Side-chain swaps in a nanobody designed against a DUF1330 protein

The target is a DUF1330 domain-containing protein from Gammaproteobacteria: MPAFLIVHSKLTDADAFEHYVKAAGPSLERYQGTYLLGGSLSEVLEGSHDKDRTVIFQFPSIEDAKSWYQSEEYRSVKPLREHTGAFDFVLVNSF

The starting binder is a nanobody of 123 residues: QVQLVESGGGLVQAGGSLRLSCAASGFTIEDLVVGWYRQAPGKEREFVAAIVVSIALTYYADSVKGRFTISRDNAKNTVYLQMNSLKPEDTAVYYCAVARAGLVRREEYYDYWGQGTQVTVSS

In silico complex, binder last:
Amino acid sequence: MPAFLIVHSKLTDADAFEHYVKAAGPSLERYQGTYLLGGSLSEVLEGSHDKDRTVIFQFPSIEDAKSWYQSEEYRSVKPLREHTGAFDFVLVNSF
Amino acid sequence: QVQLVESGGGLVQAGGSLRLSCAASGFTIEDLVVGWYRQAPGKEREFVAAIVVSIALTYYADSVKGRFTISRDNAKNTVYLQMNSLKPEDTAVYYCAVARAGLVRREEYYDYWGQGTQVTVSS
């Protein structure tokens, strides 16, 4: 069953974030994670939410997504994301 | 008017380089996926490269990895395909296309296509 990585973010350094994306992209692809959808916050209709961007990636399985996140390939570039903004990484199974 | 216009094609010798441009007018590409596809005579159209413009996330077909580079210039509303170390097998009409969402390597997700630009690589 496909799994989805939902990343909510609020960037403070867009150029540094782009550098991180360029470095991290190959690791995502190696584990078959692929871009599905992105957008910016319009408004919060109910509840609370403190981020203003959302990007969704699809993986073939939750195991592939977990393996990616824990991989040396991703961990070696993950520090490039520090100080680029605030992030919530949320992993969900499809029903 | 909504347009995607490819340019930069032409005739080049094997080992040479070309830079293709995909310029959009009438809409903004910053929130879109821009892809490059190519079609050689008698063959199906095939994926070459794509960029998720808002985040600069790039994708490449295995046959072009290391030789081609996709990039964007949001101020010019344009995506580029730098093609290096060209081979006769790269000869095709190159199309740019845009998608709002979906799997970037799947051509059925691209809703709007340019007219194409011919690239010919002679041996």
């Amino acid at each position: 069953m496909p799994a989805f990585l939902i990343v909510h973010s609020k960037l403070t350094d867009a150029d540094a974030f782009e550098h991180y994306v360029k470095a991290a992209g190959p690791s995502l692809e190696r584990y078959q994670g692929t871009y599905l959808l992105g957008g910016s916050l319009s408004e919060v209709l109910e509840g609370s939410h403190d981020k203003d961007r959302t990007v969704i990636f699809q993986f073939p399985s939750i195991e592939d997504a977990k393996s990616w996140y824990q991989s040396e390939e991703y961990r070696s570039v993950k520090p490039l994301r520090e100080h680029t903004g605030a992030f919530d990484f949320v992993l969900v199974n499809s029903f | 008017q909504v347009q995607l216009v490819e340019s930069g094609g032409g005739l080049v010798q094997a080992g040479g380089s070309l830079r293709l441009s995909c310029a959009a007018s009438g809409f903004t590409i910053e929130d879109l996926v821009v892809g490059w596809y190519r079609q050689a005579p008698g063959k199906e159209r095939e994926f070459v490269a794509a960029i998720v413009v808002s985040i600069a996330l790039t994708y490449y077909a295995d046959s072009v990895k290391g030789r081609f580079t996709i990039s964007r210039d949001n101020a010019k509303n344009t995506v580029y395909l730098q093609m290096n170390s060209l081979k006769p097998e790269d000869t095709a009409v190159y199309y740019c296309a845009v998608a709002r969402a979906g799997l970037v390597r799947r051509e059925e997700y691209y809703d709007y296509w340019g007219q194409g630009t011919q690239v010919t690589v002679s041996s």

The site on the target combines a helical stretch (Phe17, Glu18, Val21, Gly25, Leu28 and Glu29) with strand residues (Thr34 to Ser40, Arg53 to Val55, Phe57 and Gln58). Numbering is sequential along each chain and follows no antibody scheme. Every structure and outcome here is computed, and none has been measured.

All swaps are in the binder. Each variant is built on and compared with the reference, the best design so far, which changes only when a variant beats it.

In CDR1, the binder's Val33 rests against the target's Tyr35. Might swapping valine 33 to alanine be expected to weaken binding?

Result: Yes, much poorer binding is expected. Ala33 has no lasting hold on the target, probably because a lone methyl group cannot reach the ring. New contacts from the binder's Tyr59 and Leu103 to the target's Thr34 and Gln58, respectively, do not compensate.

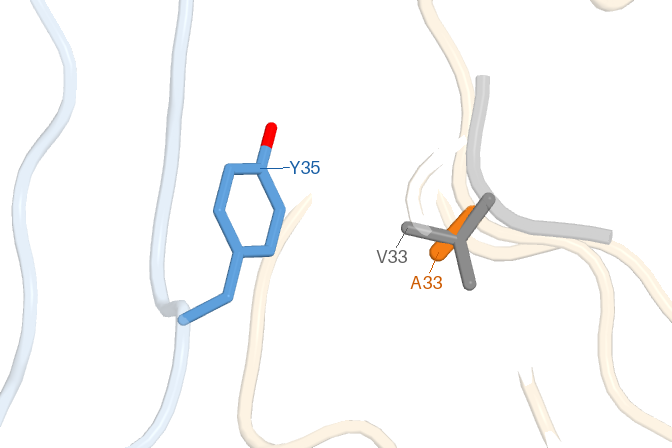
Valine 33 to alanine beside the target's Tyr35, with the old side chain gray, the new one orange and the target blue. In every panel, a dashed line is a polar contact in that particular model; the text goes by what most predictions agree on, which may be fewer bonds.

In CDR2, the binder's Ser54 only grazes the target's Arg53. Does swapping serine 54 to methionine reduce predicted affinity?

Result: No, predicted affinity increases, and this variant becomes the reference. Met54 lies against the target's Gly38, Gly39 and Arg53, and a backbone hydrogen bond forms with Arg53. Glycines leave a strand's surface exposed, and a longer nonpolar side chain plausibly covers what serine could not.

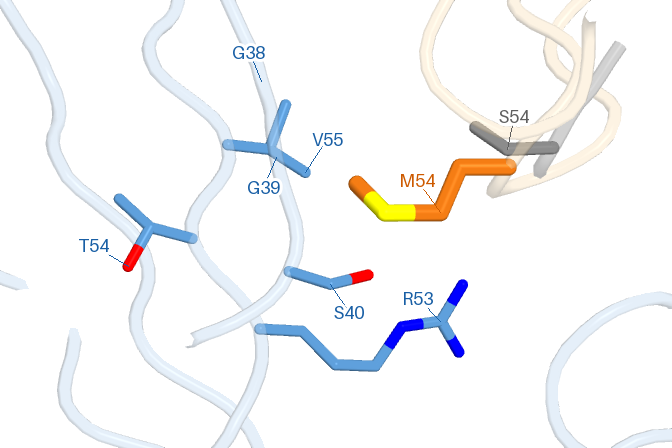
Serine 54 to methionine near the target's Gly38, Gly39 and Arg53.

The binder's Ile55 packs against the target's Phe17 and Val55, while its Arg100, in CDR3, brushes the target's Tyr35 and Leu37. How would you characterise the effect of isoleucine 55 to threonine together with arginine 100 to tyrosine?

Result: Strongly unfavourable; predicted binding suffers greatly. Thr55 only skims the target's Phe17, Val21, Arg53 and Val55, and Tyr100 hardly meets its Leu37. A smaller, polar residue in a hydrophobic patch is a likely cause, though the two swaps cannot be separated.

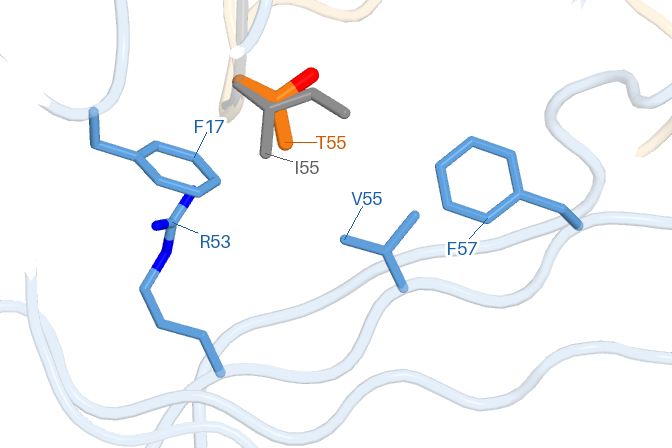
Isoleucine 55 to threonine among the target's Phe17, Arg53, Val55 and Phe57.

The binder's Gly102 forms a backbone-to-backbone hydrogen bond with the target's Leu36. Is glycine 102 to tyrosine harmful or helpful to the complex?

Result: Very harmful, in the prediction. Tyr102 keeps the bond and adds packing on Leu36, and the binder's Lys65 pairs with the target's Glu29. However, the binder's Met54 loses the target's Gly38 and Gly39 and its hydrogen bond to Arg53. Making room for the ring may shift the binder enough to unseat CDR2.

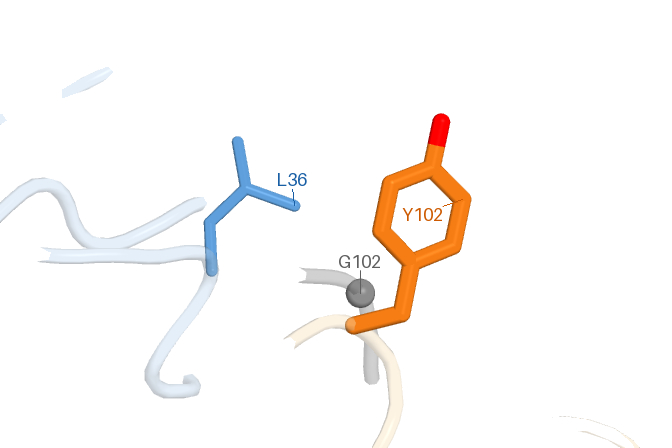
Glycine 102 to tyrosine next to the target's Leu36.

The binder's Arg105 makes a salt bridge with the target's Glu29. Might the arginine 105 to glutamate variant be expected to bind more poorly?

Result: Yes, poorer binding is expected. Glu105 finds no stable partner, as might be anticipated when like charges meet. The binder's Lys65 takes up a salt bridge with Glu29, which may soften the loss.

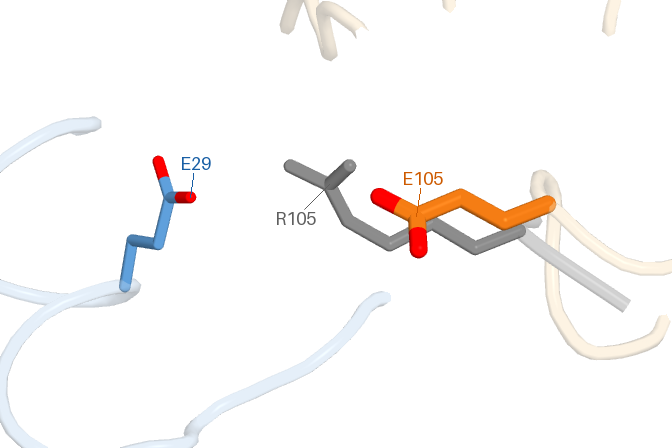
Arginine 105 to glutamate near the target's Glu29.

The reference still has Val33 against the target's Tyr35. Does valine 33 to isoleucine, which adds one carbon, reduce predicted affinity?

Result: Yes, predicted affinity decreases. Ile33 still meets Tyr35, but the binder's Met54 loses its backbone hydrogen bond to the target's Arg53. The extra bulk may nudge the neighbouring loop out of place.

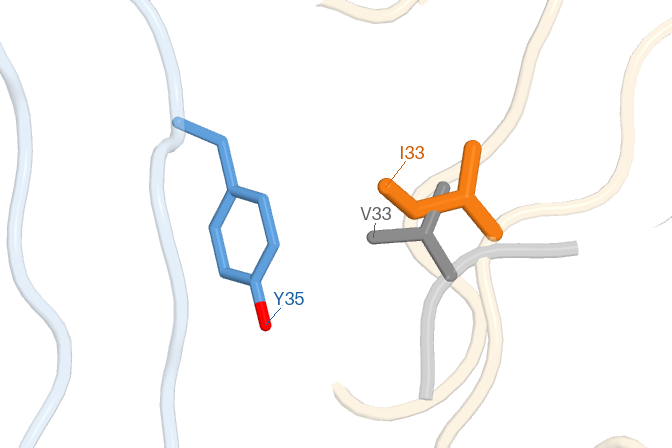
Valine 33 to isoleucine beside the target's Tyr35.

The binder's Ala56 sits against Glu18 in the target's helix. How would you characterise the effect of alanine 56 to leucine?

Result: Strongly unfavourable; modelled binding falls sharply. Leu56 still touches Glu18, but the binder's Ile55 leaves the target's Phe17, and its Met54 leaves the target's Gly38 and Gly39. Leucine seems to act as a wedge, lifting CDR2 where alanine lets it lie close.

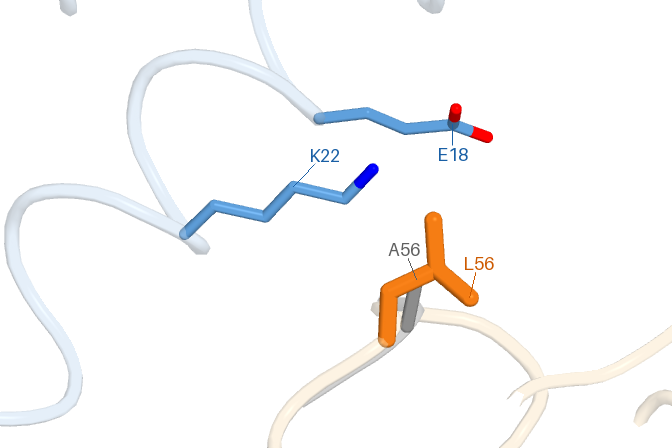
Alanine 56 to leucine near the target's Glu18 and Lys22.

The binder's Ile55 contacts the target's Phe17 and Val55, and its Gly102 bonds to the backbone of the target's Leu36. Is isoleucine 55 to tyrosine, combined with glycine 102 to valine, harmful or helpful?

Result: Predicted to be very harmful. The binder can no longer be placed reliably, so its contacts cannot be read. Both swaps add bulk at close-fitting positions, and either could be responsible.

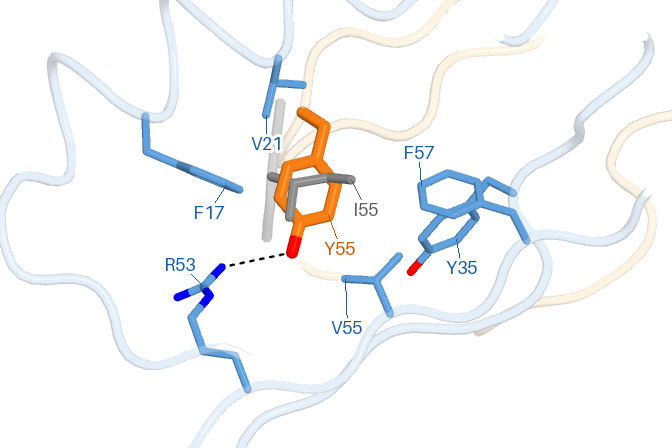
Isoleucine 55 to tyrosine among the target's Phe17, Val21, Tyr35 and Val55.

Consider again the binder's Val33, on the target's Tyr35. Might the valine 33 to methionine variant, with its flexible side chain, be expected to bind more poorly?

Result: Yes, weaker binding is expected. Met33 keeps the Tyr35 contact and the binder's Leu103 gains one with the target's Thr34, so the contacts do not explain the decline. With alanine, isoleucine and methionine all behind it, valine appears to have the size and shape that fit.

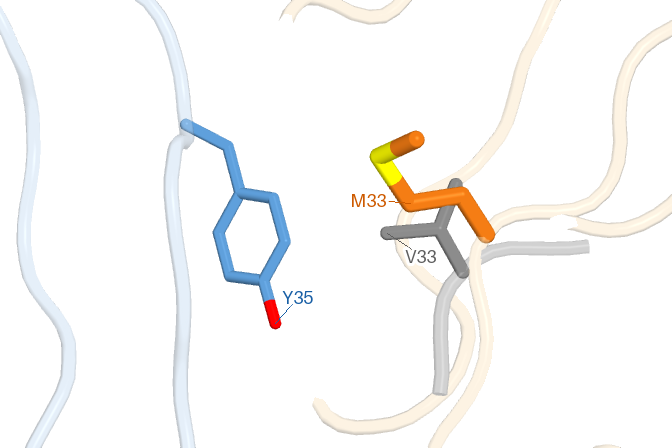
Valine 33 to methionine beside the target's Tyr35.

The binder's Leu57 packs against the target's Val21 and Phe57, spanning helix and sheet. Does leucine 57 to glycine reduce predicted affinity?

Result: Yes, predicted affinity drops steeply, and no dependable binding arrangement emerges. Glycine removes the whole hydrophobic side chain and makes the backbone more flexible, so the binder probably loses an anchor.

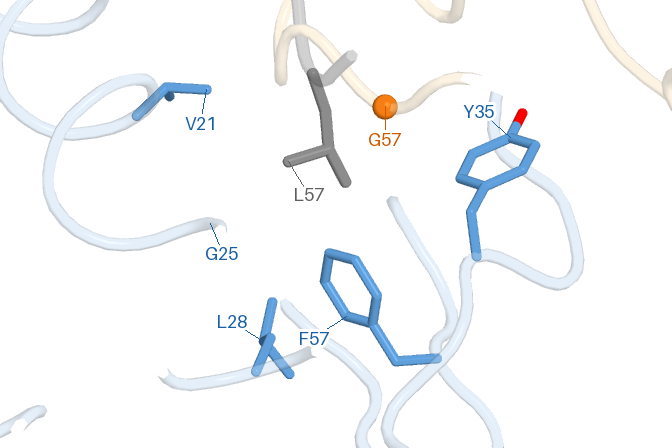
Leucine 57 to glycine near the target's Val21, Leu28, Tyr35 and Phe57.

The binder's Ile55 lies on the target's Phe17 and Val55, and its Ala56 on the target's Glu18. How would you characterise isoleucine 55 to leucine together with alanine 56 to threonine?

Result: Strongly unfavourable for predicted binding, with the binder's placement left uncertain. Leucine moves the branch point and threonine adds bulk beside the helix. These modest changes may be too much for a snug loop, but neither can be blamed individually.

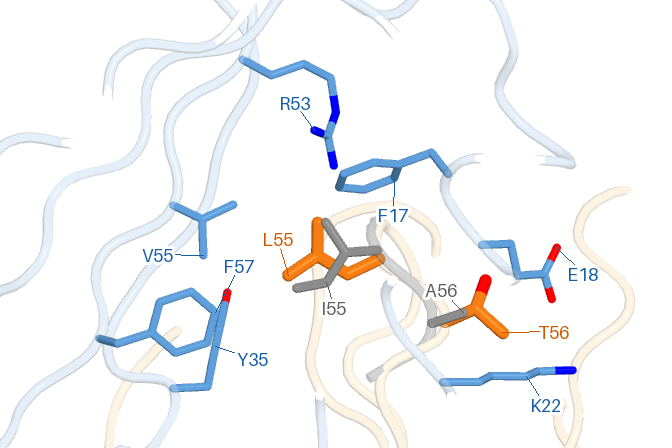
Isoleucine 55 to leucine and alanine 56 to threonine near the target's Phe17, Glu18 and Val55.

The binder's Met54 covers the target's Gly38, Gly39 and Arg53, with a backbone bond to Arg53, and its Ala56 meets the target's Glu18. Is methionine 54 to phenylalanine, with alanine 56 to glycine, harmful or helpful?

Result: Harmful, as modelled. Phe54 retains only the packing on Arg53, while Gly56 gives up Glu18 and faintly touches the target's Val21 and Lys22. The rigid ring may sit badly on the strand, or the missing methyl may matter, or both.

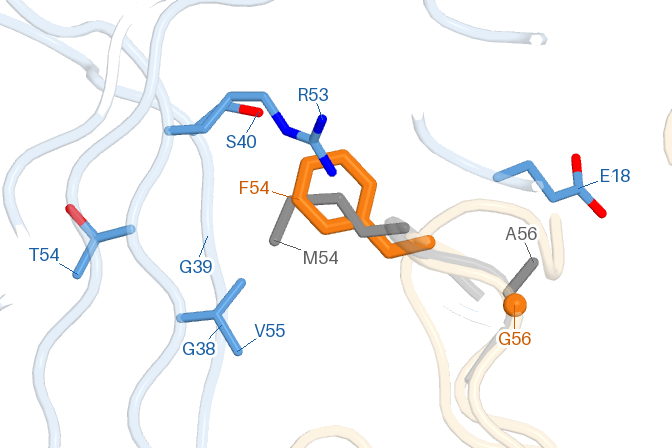
Methionine 54 to phenylalanine and alanine 56 to glycine near the target's Glu18, Gly38, Gly39 and Arg53.

In the reference, the binder's Asp31 hydrogen-bonds to the target's Ser40. Might the aspartate 31 to tyrosine variant be expected to bind more poorly?

Result: No; binding is expected to be similar, and the reference keeps Asp31. Tyr31 leans on Ser40 in place of the hydrogen bond, apparently an even trade.

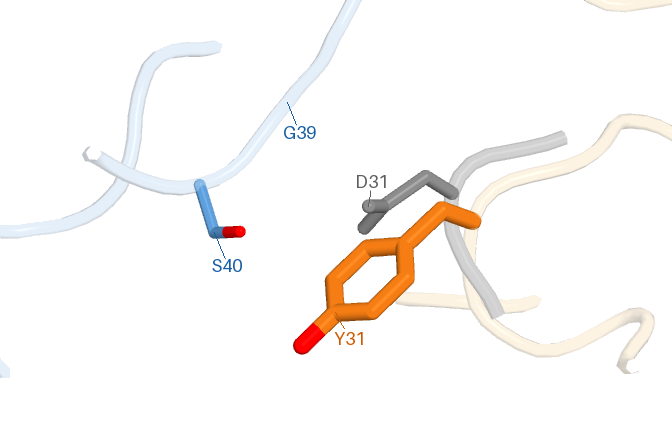
Aspartate 31 to tyrosine beside the target's Gly39 and Ser40.

The binder's Met54 still lies over the target's Gly38, Gly39 and Arg53. Does methionine 54 to leucine reduce predicted affinity?

Result: No, predicted affinity rises, and this variant is the new reference. Leu54 lets go of Gly38 but keeps Gly39, Arg53 and the backbone bond, while the binder's Asp31 now also rests on Gly39. Leucine is more compact and less flexible than methionine, so it may settle here at a lower cost.

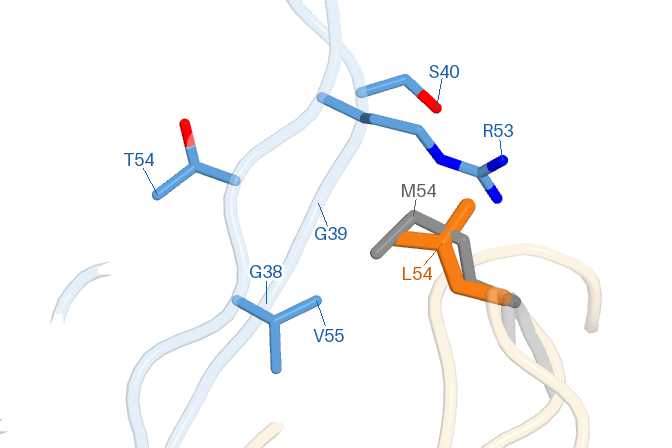
Methionine 54 to leucine near the target's Gly38, Gly39 and Arg53.

Next to Leu54, the binder's Ile55 remains on the target's Phe17 and Val55. How would you characterise the effect of isoleucine 55 to methionine alone?

Result: Strongly unfavourable; predicted binding is far weaker. Met55 keeps Val55 but trades Phe17 for the target's Val21 and Tyr35. The binder's Asp31 and Leu54 both lose the target's Gly39, and Asp31 also loses its bond to Ser40. Hydrophobicity alone seems insufficient, and isoleucine's branched shape may position the surrounding loops.

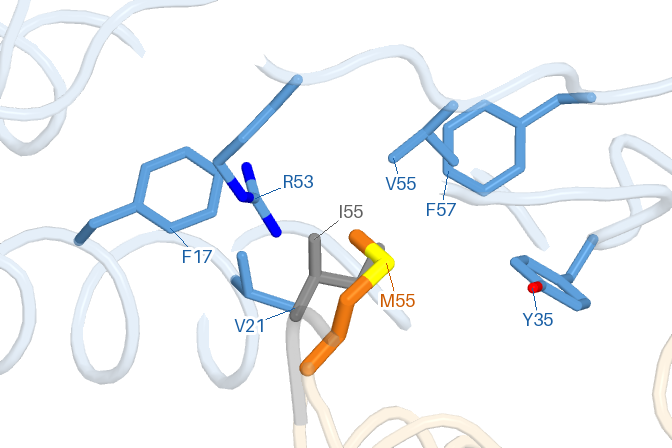
Isoleucine 55 to methionine among the target's Phe17, Val21, Tyr35 and Val55.

In CDR3, the binder's Leu103 lightly touches the target's Thr34 and Tyr35, and its Val104 just reaches Tyr35. Is leucine 103 to arginine, with valine 104 to proline, harmful or helpful?

Result: Helpful, according to the prediction, and both swaps pass into the reference. Arg103 packs on Thr34, Pro104 on Tyr35, and the binder's Tyr59 now lies against the target's Glu29. Proline may stiffen the loop while offering its ring to the tyrosine, and arginine's long stem can cover a partly polar surface. The credit belongs to the pair.

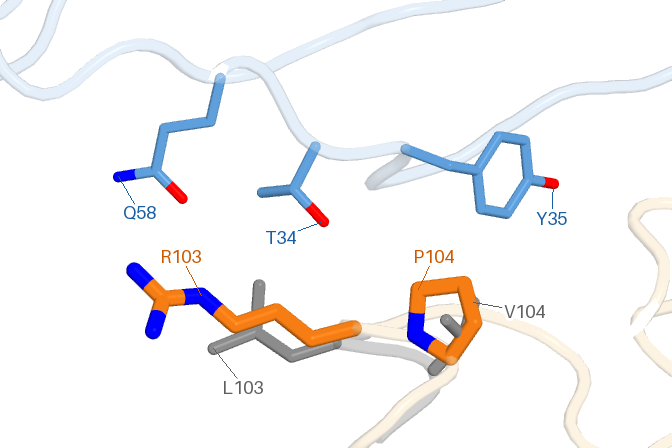
Leucine 103 to arginine and valine 104 to proline near the target's Thr34, Tyr35 and Gln58.

The binder's Tyr59 rests on the target's Glu29 and hydrogen-bonds to the backbone of its Tyr35, while the binder's Arg100 grazes the target's Tyr35 and Leu37. Might a variant with tyrosine 59 to methionine and arginine 100 to threonine be expected to bind more poorly?

Result: Yes, poorer binding is expected. Met59 has no hydroxyl to make the bond and scarcely reaches Glu29, whereas Thr100 keeps the same light contacts as arginine. This points towards position 59, although neither swap is tested alone.

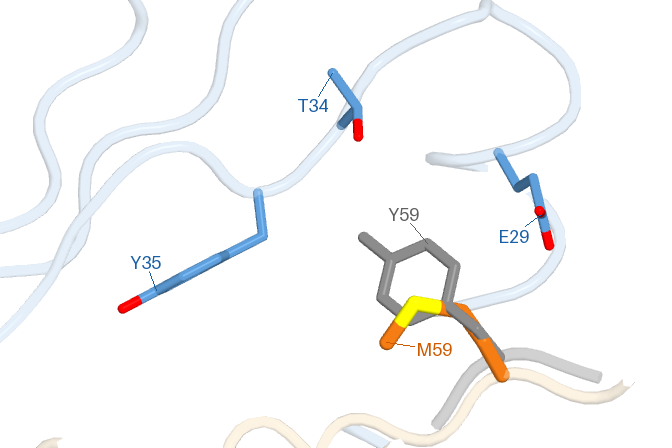
Tyrosine 59 to methionine near the target's Glu29, Thr34 and Tyr35.

The best design overall carries serine 54 to leucine, leucine 103 to arginine and valine 104 to proline. It is predicted to bind far better than the starting nanobody, and its interface is modelled with confidence.

Its sequence is: QVQLVESGGGLVQAGGSLRLSCAASGFTIEDLVVGWYRQAPGKEREFVAAIVVLIALTYYADSVKGRFTISRDNAKNTVYLQMNSLKPEDTAVYYCAVARAGRPRREEYYDYWGQGTQVTVSS

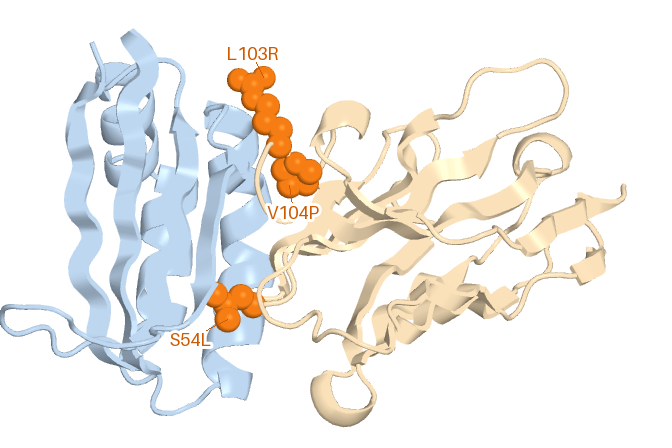
The whole final complex, with the target pale blue, the binder pale orange and the side chains that differ from the start as orange spheres.

The predictions favour a binder with a closely fitted, nonpolar CDR2. It has leucine at 54 over the target's Gly39 and Arg53, isoleucine at 55 on the target's Phe17 and Val55, a small alanine at 56 against the target's Glu18, and leucine at 57 on the target's Val21 and Phe57. The target's Tyr35 is the other focus, met by the binder's Val33, Val52 and Pro104, with its backbone bonded to the binder's Tyr59.

Around this core, the predictions favour glycine at 102 for a close approach to the target's Leu36, arginine at 103 in company with Pro104, and a positive charge at 105 facing the target's Glu29. The binder's Arg72 similarly pairs with the target's Glu18, though it is never varied, and position 31 accepts aspartate or tyrosine. The swaps to avoid are those that add bulk at 56 or 102, resize 33, reshape 55, strip the side chain from 57 or put a negative charge at 105. The predicted gains come where a residue at first barely reaches the target, while positions that already fit closely tolerate little change.